Scientist: I have an antibody Fv against a DUF1488 domain-containing protein. How does it sit?

Target: MALLDPARQKLITVLDFPNPSRSYDASRHCVCFWGYDNSREITFMVDDAMLRNLQPGVGSDERSVLGVFDEFREKVLEIAKKQYVGGPQNRYSIS

Starting design: VH: QVQLVQSGAEVKKPGSSVKVSCKASGGTFSSFRISWVRQAPGQGLEWMGGILPFSGNTNYAQKFQGRVTITADESTSTAYMELSSLRSEDTAVYYCARKPGWNGLYLAIWGQGTMVTVSS VL: DIQMTQSPSTLSASVGDRVTITCRASRDIDKWLAWYQQKPGKAPKLLIYLADKLQSGVPSRFSGSGSGTEFTLTISSLQPDDFATYYCQQSDTPPPYTFGGGTKVEIK

The predicted pose of the binder on its target:
């Protein structure tokens, strides 16, 4: 494994998204999904507004928001990978 | 694994409508947008619109807004594209297509195409 | 209104040639670009996704590169099966798909 340089430490971390699971959180108005840094689970929450910007004119109901997430999942995952810094933080918000 | 099979060729008169079907098999139907792409003879590919069966949401290219209607029937795993007020310039091959799966923003799975000829 | 411009529109080449096709976007699309191959009477076939990722089953002589606004498809040693029309397609800017005008690769 790579050693203790913080910048190099980011370069060796691999955030993986092995399954398509996601859930809608109505109280937070977001879609939750999970990535893995080796065996460590990282929770991501992407807000409804960000998702609706990916497909303007889509409805604000749960099915419509989940549909946008599912279609643009790969874009959201790329944003999550760019935002992920490693270390002790295991919950991230995307807006 | 997923296959898209389209209805057969059609010859239409100007001013009429055509409805092309796209039946999916070998995978989940409702979770992935079915898009429609056309190609006039000797021309490039042109995206027309699509439907996500899970939510029923549709989107259309501005050029086709008002003339195209895209629907889906989950019970038969079939999407439909209807183009009305046909003109000779609507002569084209019409494809249905969709993304490969949960990841990917590209059209990896294509139907065989349906030739629609509009002639007087 | 994103524009996708391919060049050249037609290219003549011999078996064994290195072929390079360019696609330019009118705005930054990061790496959200795919390349397709189409033969007459057939549906398009995906070759490259995310600008530089090779689709399963596609020969390694195909490669893609670029990000932002300029992208290249390269065929390192043209084979008889490679005479076809090639299209780029962006998926960054809604509505979700815009195709380039195509590049026809013909036998010299």
């Amino acid at each position: 494994m790579a050693l203790l340089d913080p910048a190099r430490q980011k370069l060796i971390t691999v955030l993986d998204f092995p399954n398509p699971s996601r859930s809608y959180d109505a109280s937070r108005h977001c879609v939750c999904f999970w990535g893995y840094d080796n065996s460590r689970e990282i929770t991501f929450m992407v807000d409804d507004a960000m998702l609706r910007n990916l497909q303007p004119g889509v409805g604000s109901d749960e099915r419509s928001v989940l549909g946008v997430f599912d279609e643009f999942r790969e874009k959201v995952l790329e944003i999550a990978k760019k935002q992920y810094v490693g270390g002790p933080q295991n919950r991230y918000s995307i807006s | 694994q997923v296959q898209l099979v389209q209805s057969g060729a059609e010859v239409k008169k100007p001013g009429s409508s055509v409805k092309v079907s796209c039946k999916a098999s070998g995978g989940t139907f409702s979770s992935f947008r079915i898009s429609w792409v056309r190609q006039a003879p000797g021309q490039g590919l042109e995206w027309m619109g699509g439907i996500l069966p899970f939510s029923g949401n549709t989107n259309y290219a501005q050029k086709f807004q008002g003339r195209v209607t895209i629907t889906a029937d989950e019970s038969t795993s079939t999407a439909y594209m209807e183009l009305s007020s046909l003109r000779s310039e609507d002569t084209a091959v019409y494809y249905c297509a969709r993304k490969p799966g949960w990841n990917g923003l590209y059209l990896a799975i294509w139907g065989q195409g349906t030739m629609v000829t509009v002639s007087s | 209104d994103i524009q996708m411009t391919q060049s050249p529109s037609t290219l003549s080449a011999s078996v064994g040639d290195r072929v390079t096709i360019t696609c330019r976007a009118s705005r930054d699309i990061d790496k959200w670009l795919a390349w397709y191959q189409q033969k007459p009477g057939k549906a398009p076939k995906l070759l490259i996704y995310l600008a530089d990722k090779l689709q399963s089953g596609v020969p390694s002589r195909f490669s893609g590169s670029g990000s932002g606004t300029e992208f290249t498809l390269t065929i390192s040693s043209l084979q008889p099966d490679d005479f076809a029309t090639y299209y780029c397609q962006q998926s960054d800017t809604p509505p979700p798909y815009t195709f380039g005008g195509g590049t026809k690769v013909e036998i010299k």

Colleague: The structures and binding changes here are computed, not measured. Numbering runs sequentially along each chain, and residues without VH or VL are the target's. CDR-H2 lies against Val58 and the helix around Gly67. VH Arg33 pairs with Glu71, and CDR-H3 reaches Pro20 and the stretch from Asp70 to Lys75. VL forms salt bridges with Lys75, Glu78 and Lys82. This design is our reference until a trial beats it.

Scientist: Would you expect VH N57E with VH L107A to loosen its hold?

Colleague: Yes, the predicted hold loosens. VH Glu57 in CDR-H2 lies along Gln55, Gly57 and Val58, but lacks the asparagine's hydrogen bond to Ser64. The pose shifts, drawing VH Leu52 off Gly67. VH position 107 makes no steady contact either way.

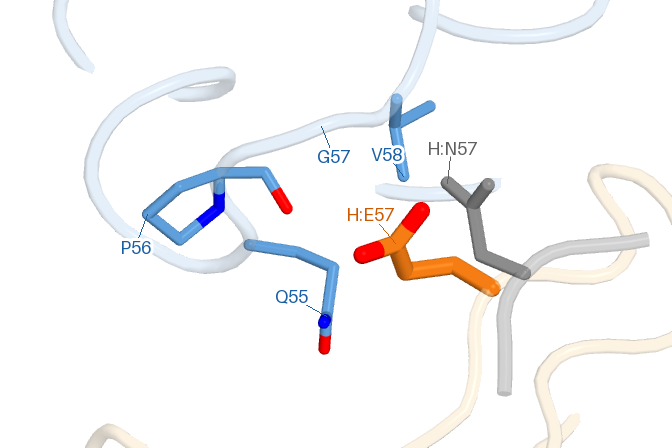
VH N57E beside target Gln55 to Val58, old binder overlaid on the new pose, with the old side chain gray, the new orange and the target blue. Each close-up shows one of several predicted models, with close polar atoms joined by dashes; the description keeps to bonds found in a majority of the models.

Scientist: Would VL D30A with VL D92N help or hurt?

Colleague: Hurt, by prediction. VL Ala30 in CDR-L1 gives up the salt bridge to Lys82. VL Asn92 in CDR-L3 still hydrogen-bonds to Lys75, but without a charge. Leaving these lysines without acidic partners is a plausible cost.

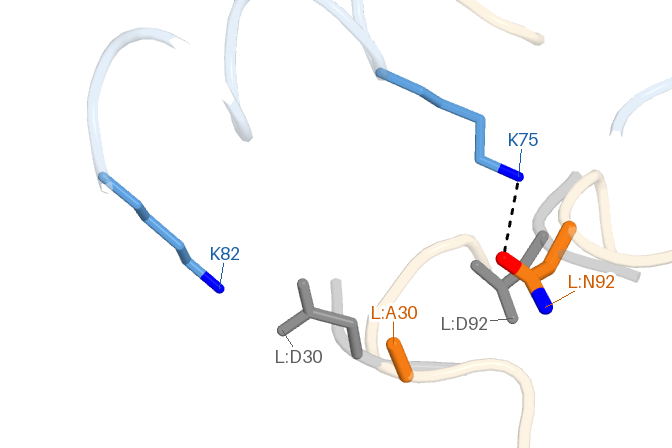
VL D92N and D30A with target Lys75 and Lys82.

Scientist: Is VH R33K with VL P96N worth synthesizing for tighter binding?

Colleague: No, it is predicted to bind worse. VH Lys33 in CDR-H1 still touches Glu71, but loses arginine's salt bridge there and its hydrogen bond to Gln55. Arginine's branched tip may span these partners better. VL Asn96 settles against Phe72, which the proline only grazed.

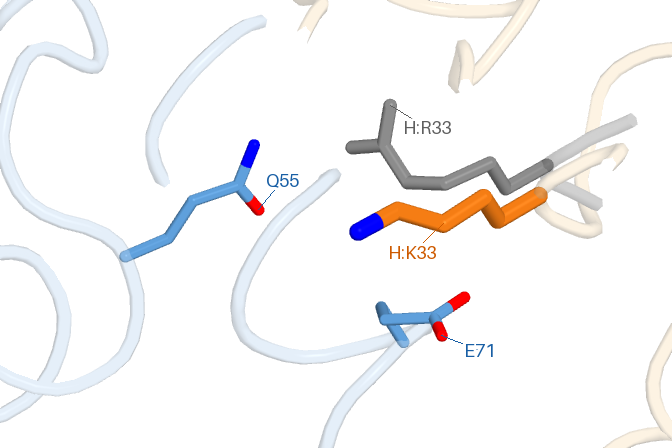
VH R33K with target Gln55 and Glu71.

Scientist: Should I order VH Y106M with VL S91E? Does it bind better or worse?

Colleague: Worse; predicted binding drops. VL Glu91 gains a backbone hydrogen bond to Lys75, and VH position 106 still lacks steady contact. The pose shifts, though, breaking hydrogen bonds from VH Asn57 to Ser64 and VH Asn103 to Arg73.

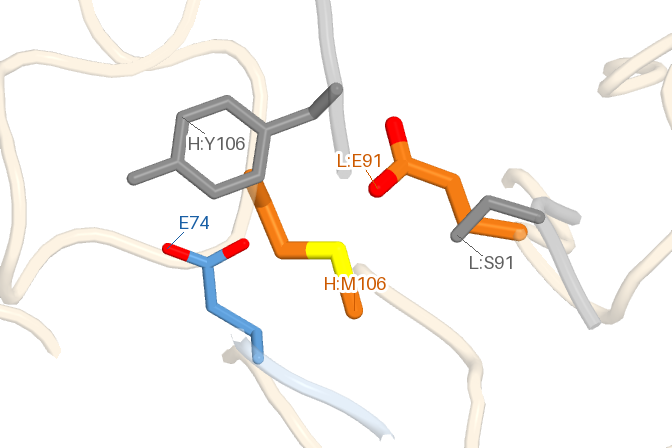
VL S91E and VH Y106M with target Glu74.

Scientist: Is VH N57V with VL P94K expected to enhance or reduce affinity?

Colleague: Expected to enhance it, so this becomes the reference. VH Val57 gives up the Ser64 hydrogen bond and rests against Gly57 and Val58, where a compact nonpolar side chain may fit well. VL Lys94 touches Pro56 as the proline did. Neither mutation can take sole credit.

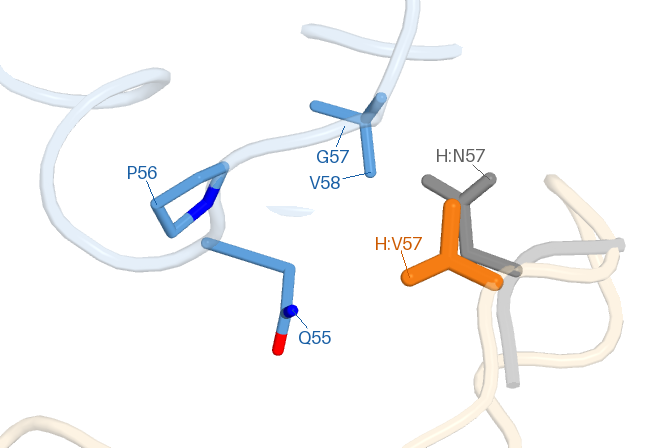
VH N57V beside target Gln55 to Val58, old binder overlaid on the new pose.

Scientist: Would you expect VH V57D with VH Y106G to loosen the hold?

Colleague: Yes, sharply, in the prediction. VH Asp57 loses Gly57 and puts a charge beside nonpolar Val58. VH Tyr106 touches Glu74 in this reference; glycine loses that contact and may make CDR-H3 floppier.

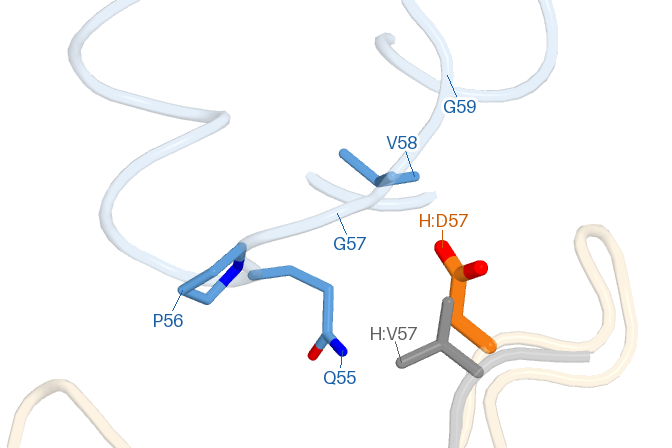
VH V57D with target Gln55 to Gly59.

Scientist: Would VH L52E with VL Y97F help or hurt?

Colleague: It is predicted to hurt badly, leaving no reliable placement on the target. VH Leu52 rests against Gln55 and Glu71, so a glutamate there could be repelled by Glu71. VL Tyr97 only brushes Phe72.

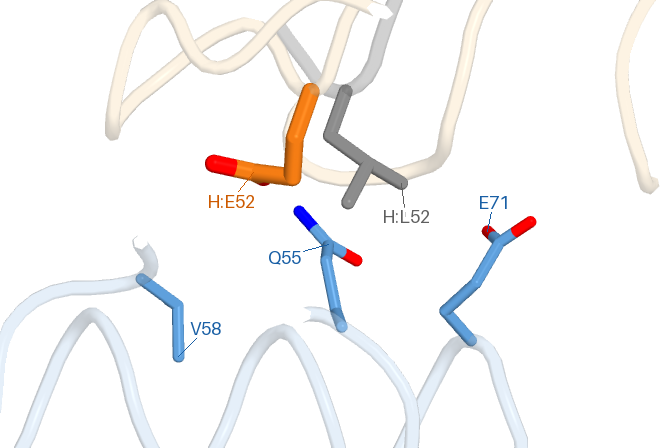
VH L52E with target Gln55, Val58 and Glu71.

Scientist: Is VH N103D with VL D30Y worth making?

Colleague: Probably not; predicted binding looks about the same, so the reference stays. VL Tyr30 trades the Lys82 salt bridge for contact with that lysine and a hydrogen bond to Glu78, perhaps an even exchange. VH position 103 just skims Arg73 either way.

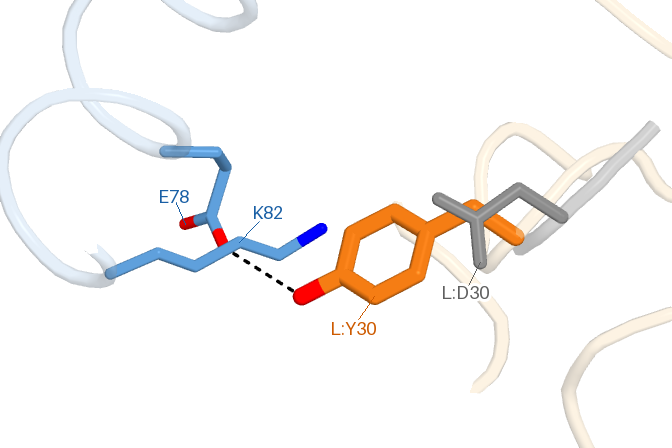
VL D30Y with target Glu78 and Lys82.

Scientist: If I order VH S31D with VH S55N, do I get better or worse binding?

Colleague: Far worse, as modelled, and the pose becomes uncertain. VH Ser31 lightly touches Gly67 and Glu71, so aspartate may bring like charges together. VH Ser55 sits against Val58, where asparagine could be too large.

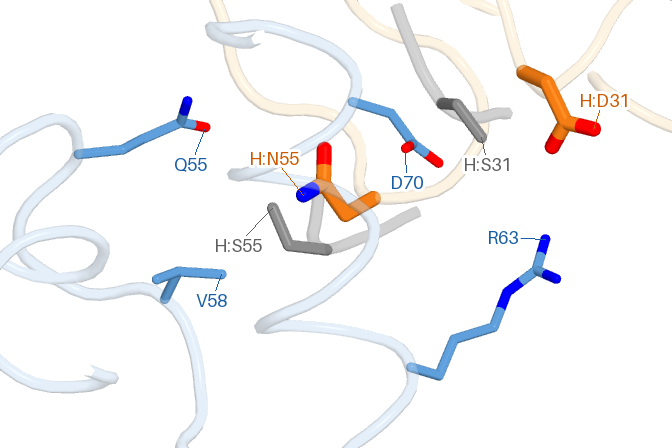
VH S31D and S55N with target Gln55, Val58, Arg63 and Asp70.

Scientist: Is VH F54Y with VL T93I affinity-enhancing or affinity-reducing?

Colleague: Expected to be strongly reducing, with no dependable pose. VH Phe54 nestles among Val58, Ser64, Gly67 and Val68, a largely nonpolar patch that may not accommodate a hydroxyl. VL Thr93 grazes Leu54, Phe72 and Lys75, and its replacement could also be responsible.

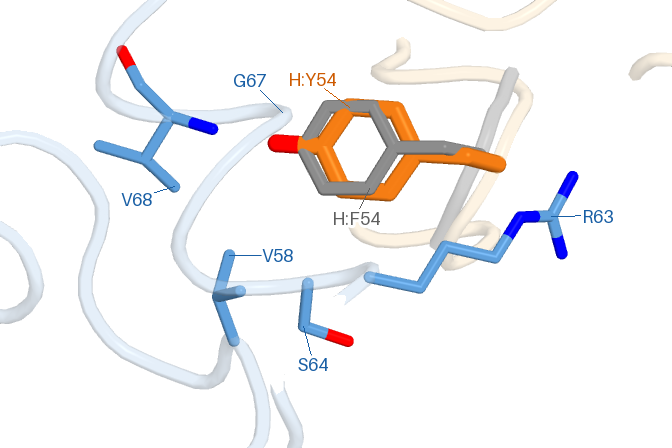
VH F54Y with target Val58, Arg63, Ser64, Gly67 and Val68.

Scientist: Would you expect VH L105A with VL S91Y to loosen the hold?

Colleague: No, the predicted hold tightens, and both mutations join the reference. VH position 105 only brushes Glu74, before and after. VL Tyr91 loses serine's backbone hydrogen bond to Lys75, while VL Thr93 gains a hydrogen bond to that lysine. These contacts don't clearly explain the gain.

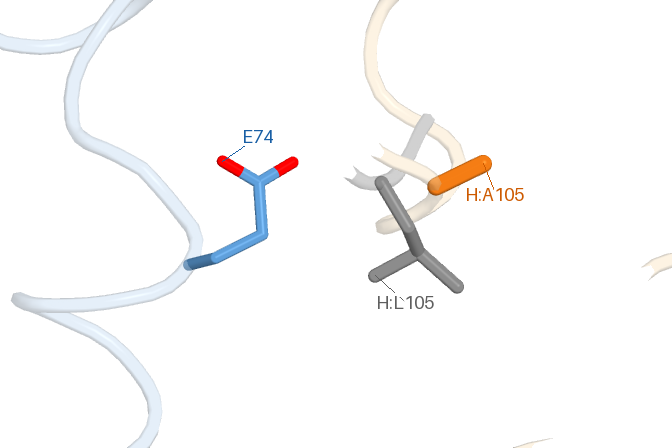
VH L105A with target Glu74.

Scientist: Would VH R33I with VH K99D help or hurt?

Colleague: Hurt severely, the prediction says, with no convincing complex. VH Arg33 bonds to Gln55 and Glu71, while VH Lys99 in CDR-H3 holds Glu71's backbone and pairs with Glu74. The mutations strip out both positive charges and probably set an acid against this acidic helix.

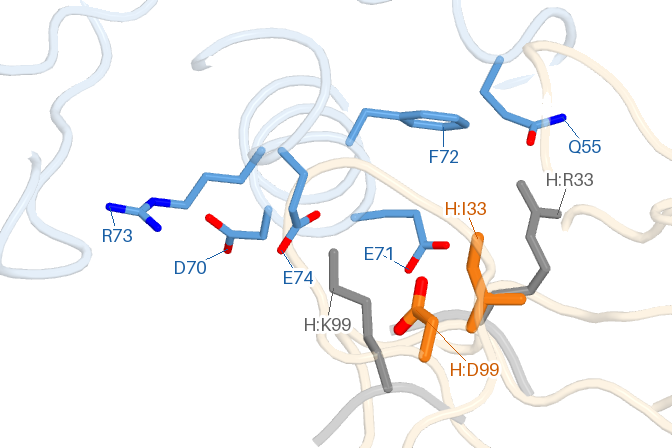
VH R33I and K99D, laid onto the earlier pose, with target Gln55 and Asp70 to Glu74.

Scientist: Is VH F54A with VH S55R worth synthesizing?

Colleague: No, predicted binding is much worse and the placement unclear. Alanine removes the ring covering Ser64, Gly67 and Val68, while arginine puts bulk and charge where serine meets Val58. Either could unseat CDR-H2.

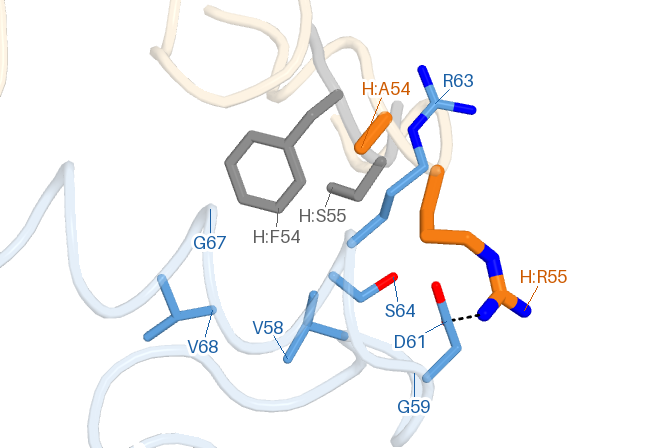
VH F54A and S55R with target Val58, Arg63, Ser64, Gly67, Val68 and neighbors.

Scientist: I'm considering VH W102Y with VL D92W. Better or worse than the reference?

Colleague: Worse; computed binding falls. VH Tyr102 keeps Pro20, Asp70 and a backbone hydrogen bond to Arg73, but no longer packs against that arginine as the larger tryptophan does. VL Trp92 forfeits the Lys75 salt bridge, and the VL Lys31 bridge to Glu78 goes too.

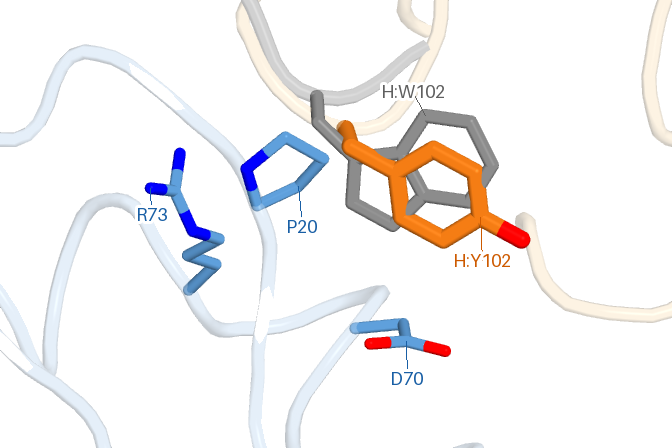
VH W102Y with target Pro20, Asp70 and Arg73.

Scientist: Should VH V57N with VL T93I enhance or reduce affinity?

Colleague: A large reduction is expected. Restoring VH Asn57 loses Gly57 without recovering the Ser64 bond. VL Ile93 still touches Leu54 and Lys75 but has no hydroxyl to bond with the lysine, and VL Asp92 loses its salt bridge there. Both trials with VL T93I fare poorly, though neither isolates it.

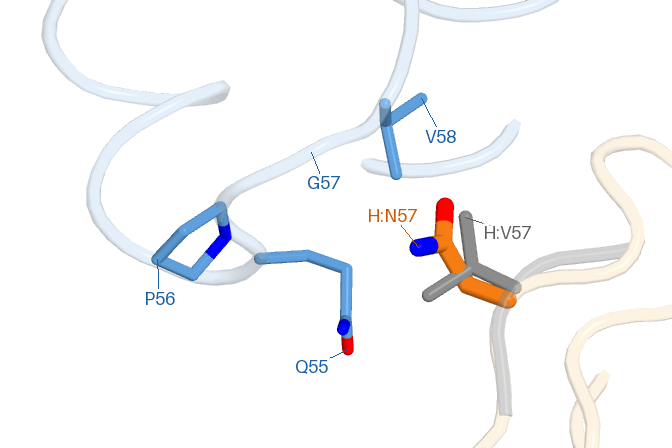
VH V57N with target Gln55 to Val58.

Scientist: Would VH L52V with VH K99G loosen the hold?

Colleague: Yes, greatly, by prediction, and no trustworthy pose emerges. Valine may be too short to match leucine's contacts with Gln55 and Glu71. Glycine removes the lysine that ties CDR-H3 to Glu71 and Glu74.

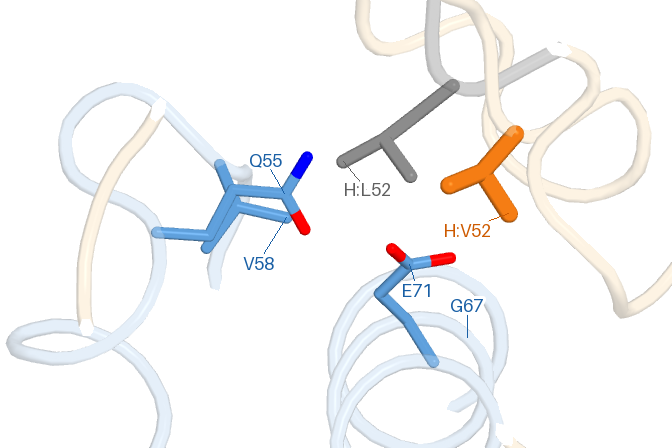
VH L52V with target Gln55, Val58, Gly67 and Glu71.

Scientist: Would VH F29I with VH F32Y help or hurt?

Colleague: It is predicted to help, making this the reference. In CDR-H1, VH Tyr32 keeps phenylalanine's contact with Asp70 but loses Glu71, and VH position 29 has no steady contact either way. The contacts don't account for the improvement; a subtle change in loop shape is possible.

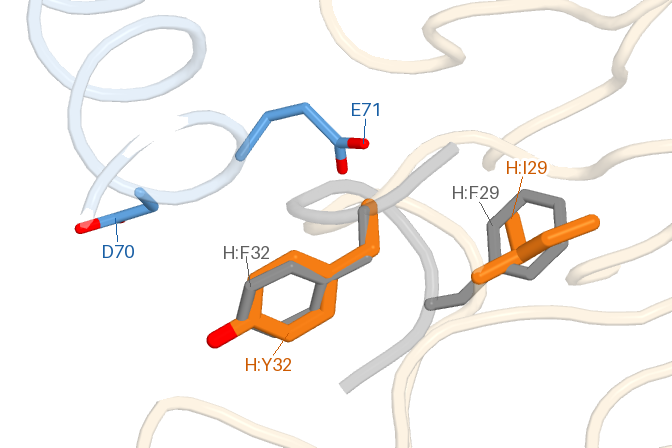
VH F32Y and F29I with target Asp70 and Glu71.

Scientist: Which design is best overall?

Colleague: That one, with a confidently modelled interface and far better predicted binding than the start. It carries VH F29I, F32Y, N57V and L105A, plus VL S91Y and P94K.

Final design: VH: QVQLVQSGAEVKKPGSSVKVSCKASGGTISSYRISWVRQAPGQGLEWMGGILPFSGVTNYAQKFQGRVTITADESTSTAYMELSSLRSEDTAVYYCARKPGWNGAYLAIWGQGTMVTVSS VL: DIQMTQSPSTLSASVGDRVTITCRASRDIDKWLAWYQQKPGKAPKLLIYLADKLQSGVPSRFSGSGSGTEFTLTISSLQPDDFATYYCQQYDTKPPYTFGGGTKVEIK

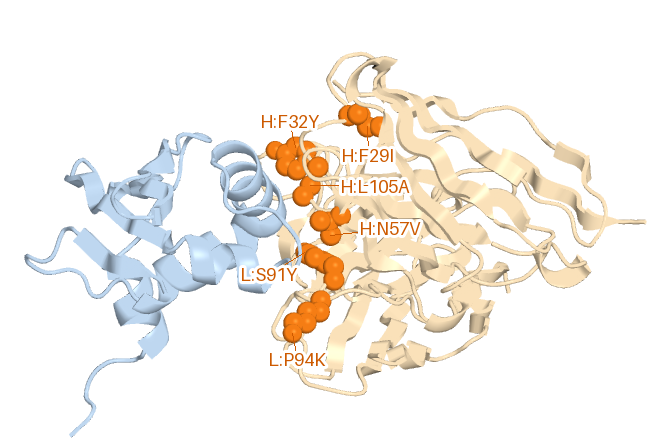
The whole final complex, target pale blue and binder pale orange, with side chains that differ from the start as orange spheres.

Scientist: So what does this target want?

Colleague: Mutations come in pairs here, so single-position preferences are inferences. The predictions favor positive side chains, VH Arg33 and Lys99, facing Glu71 and Glu74. Along Gln55 to Val58 and the neighboring helix, they favor nonpolar VH Leu52, Phe54 and Val57, with small VH Ser55 among them. VH Trp102 supplies a broad ring against Pro18 to Pro20 and Arg73.

On the VL side, they favor acidic VL Asp92 and hydroxyl-bearing VL Thr93 near Lys75, with VL Trp32, never varied, lying along the helix. VL position 30 appears to accept aspartate or tyrosine beside Lys82. They argue against acids at VH positions 31, 52, 57 and 99, resizing VH Phe54 or Ser55, and removing the charged partners of Glu71, Glu74 and Lys75.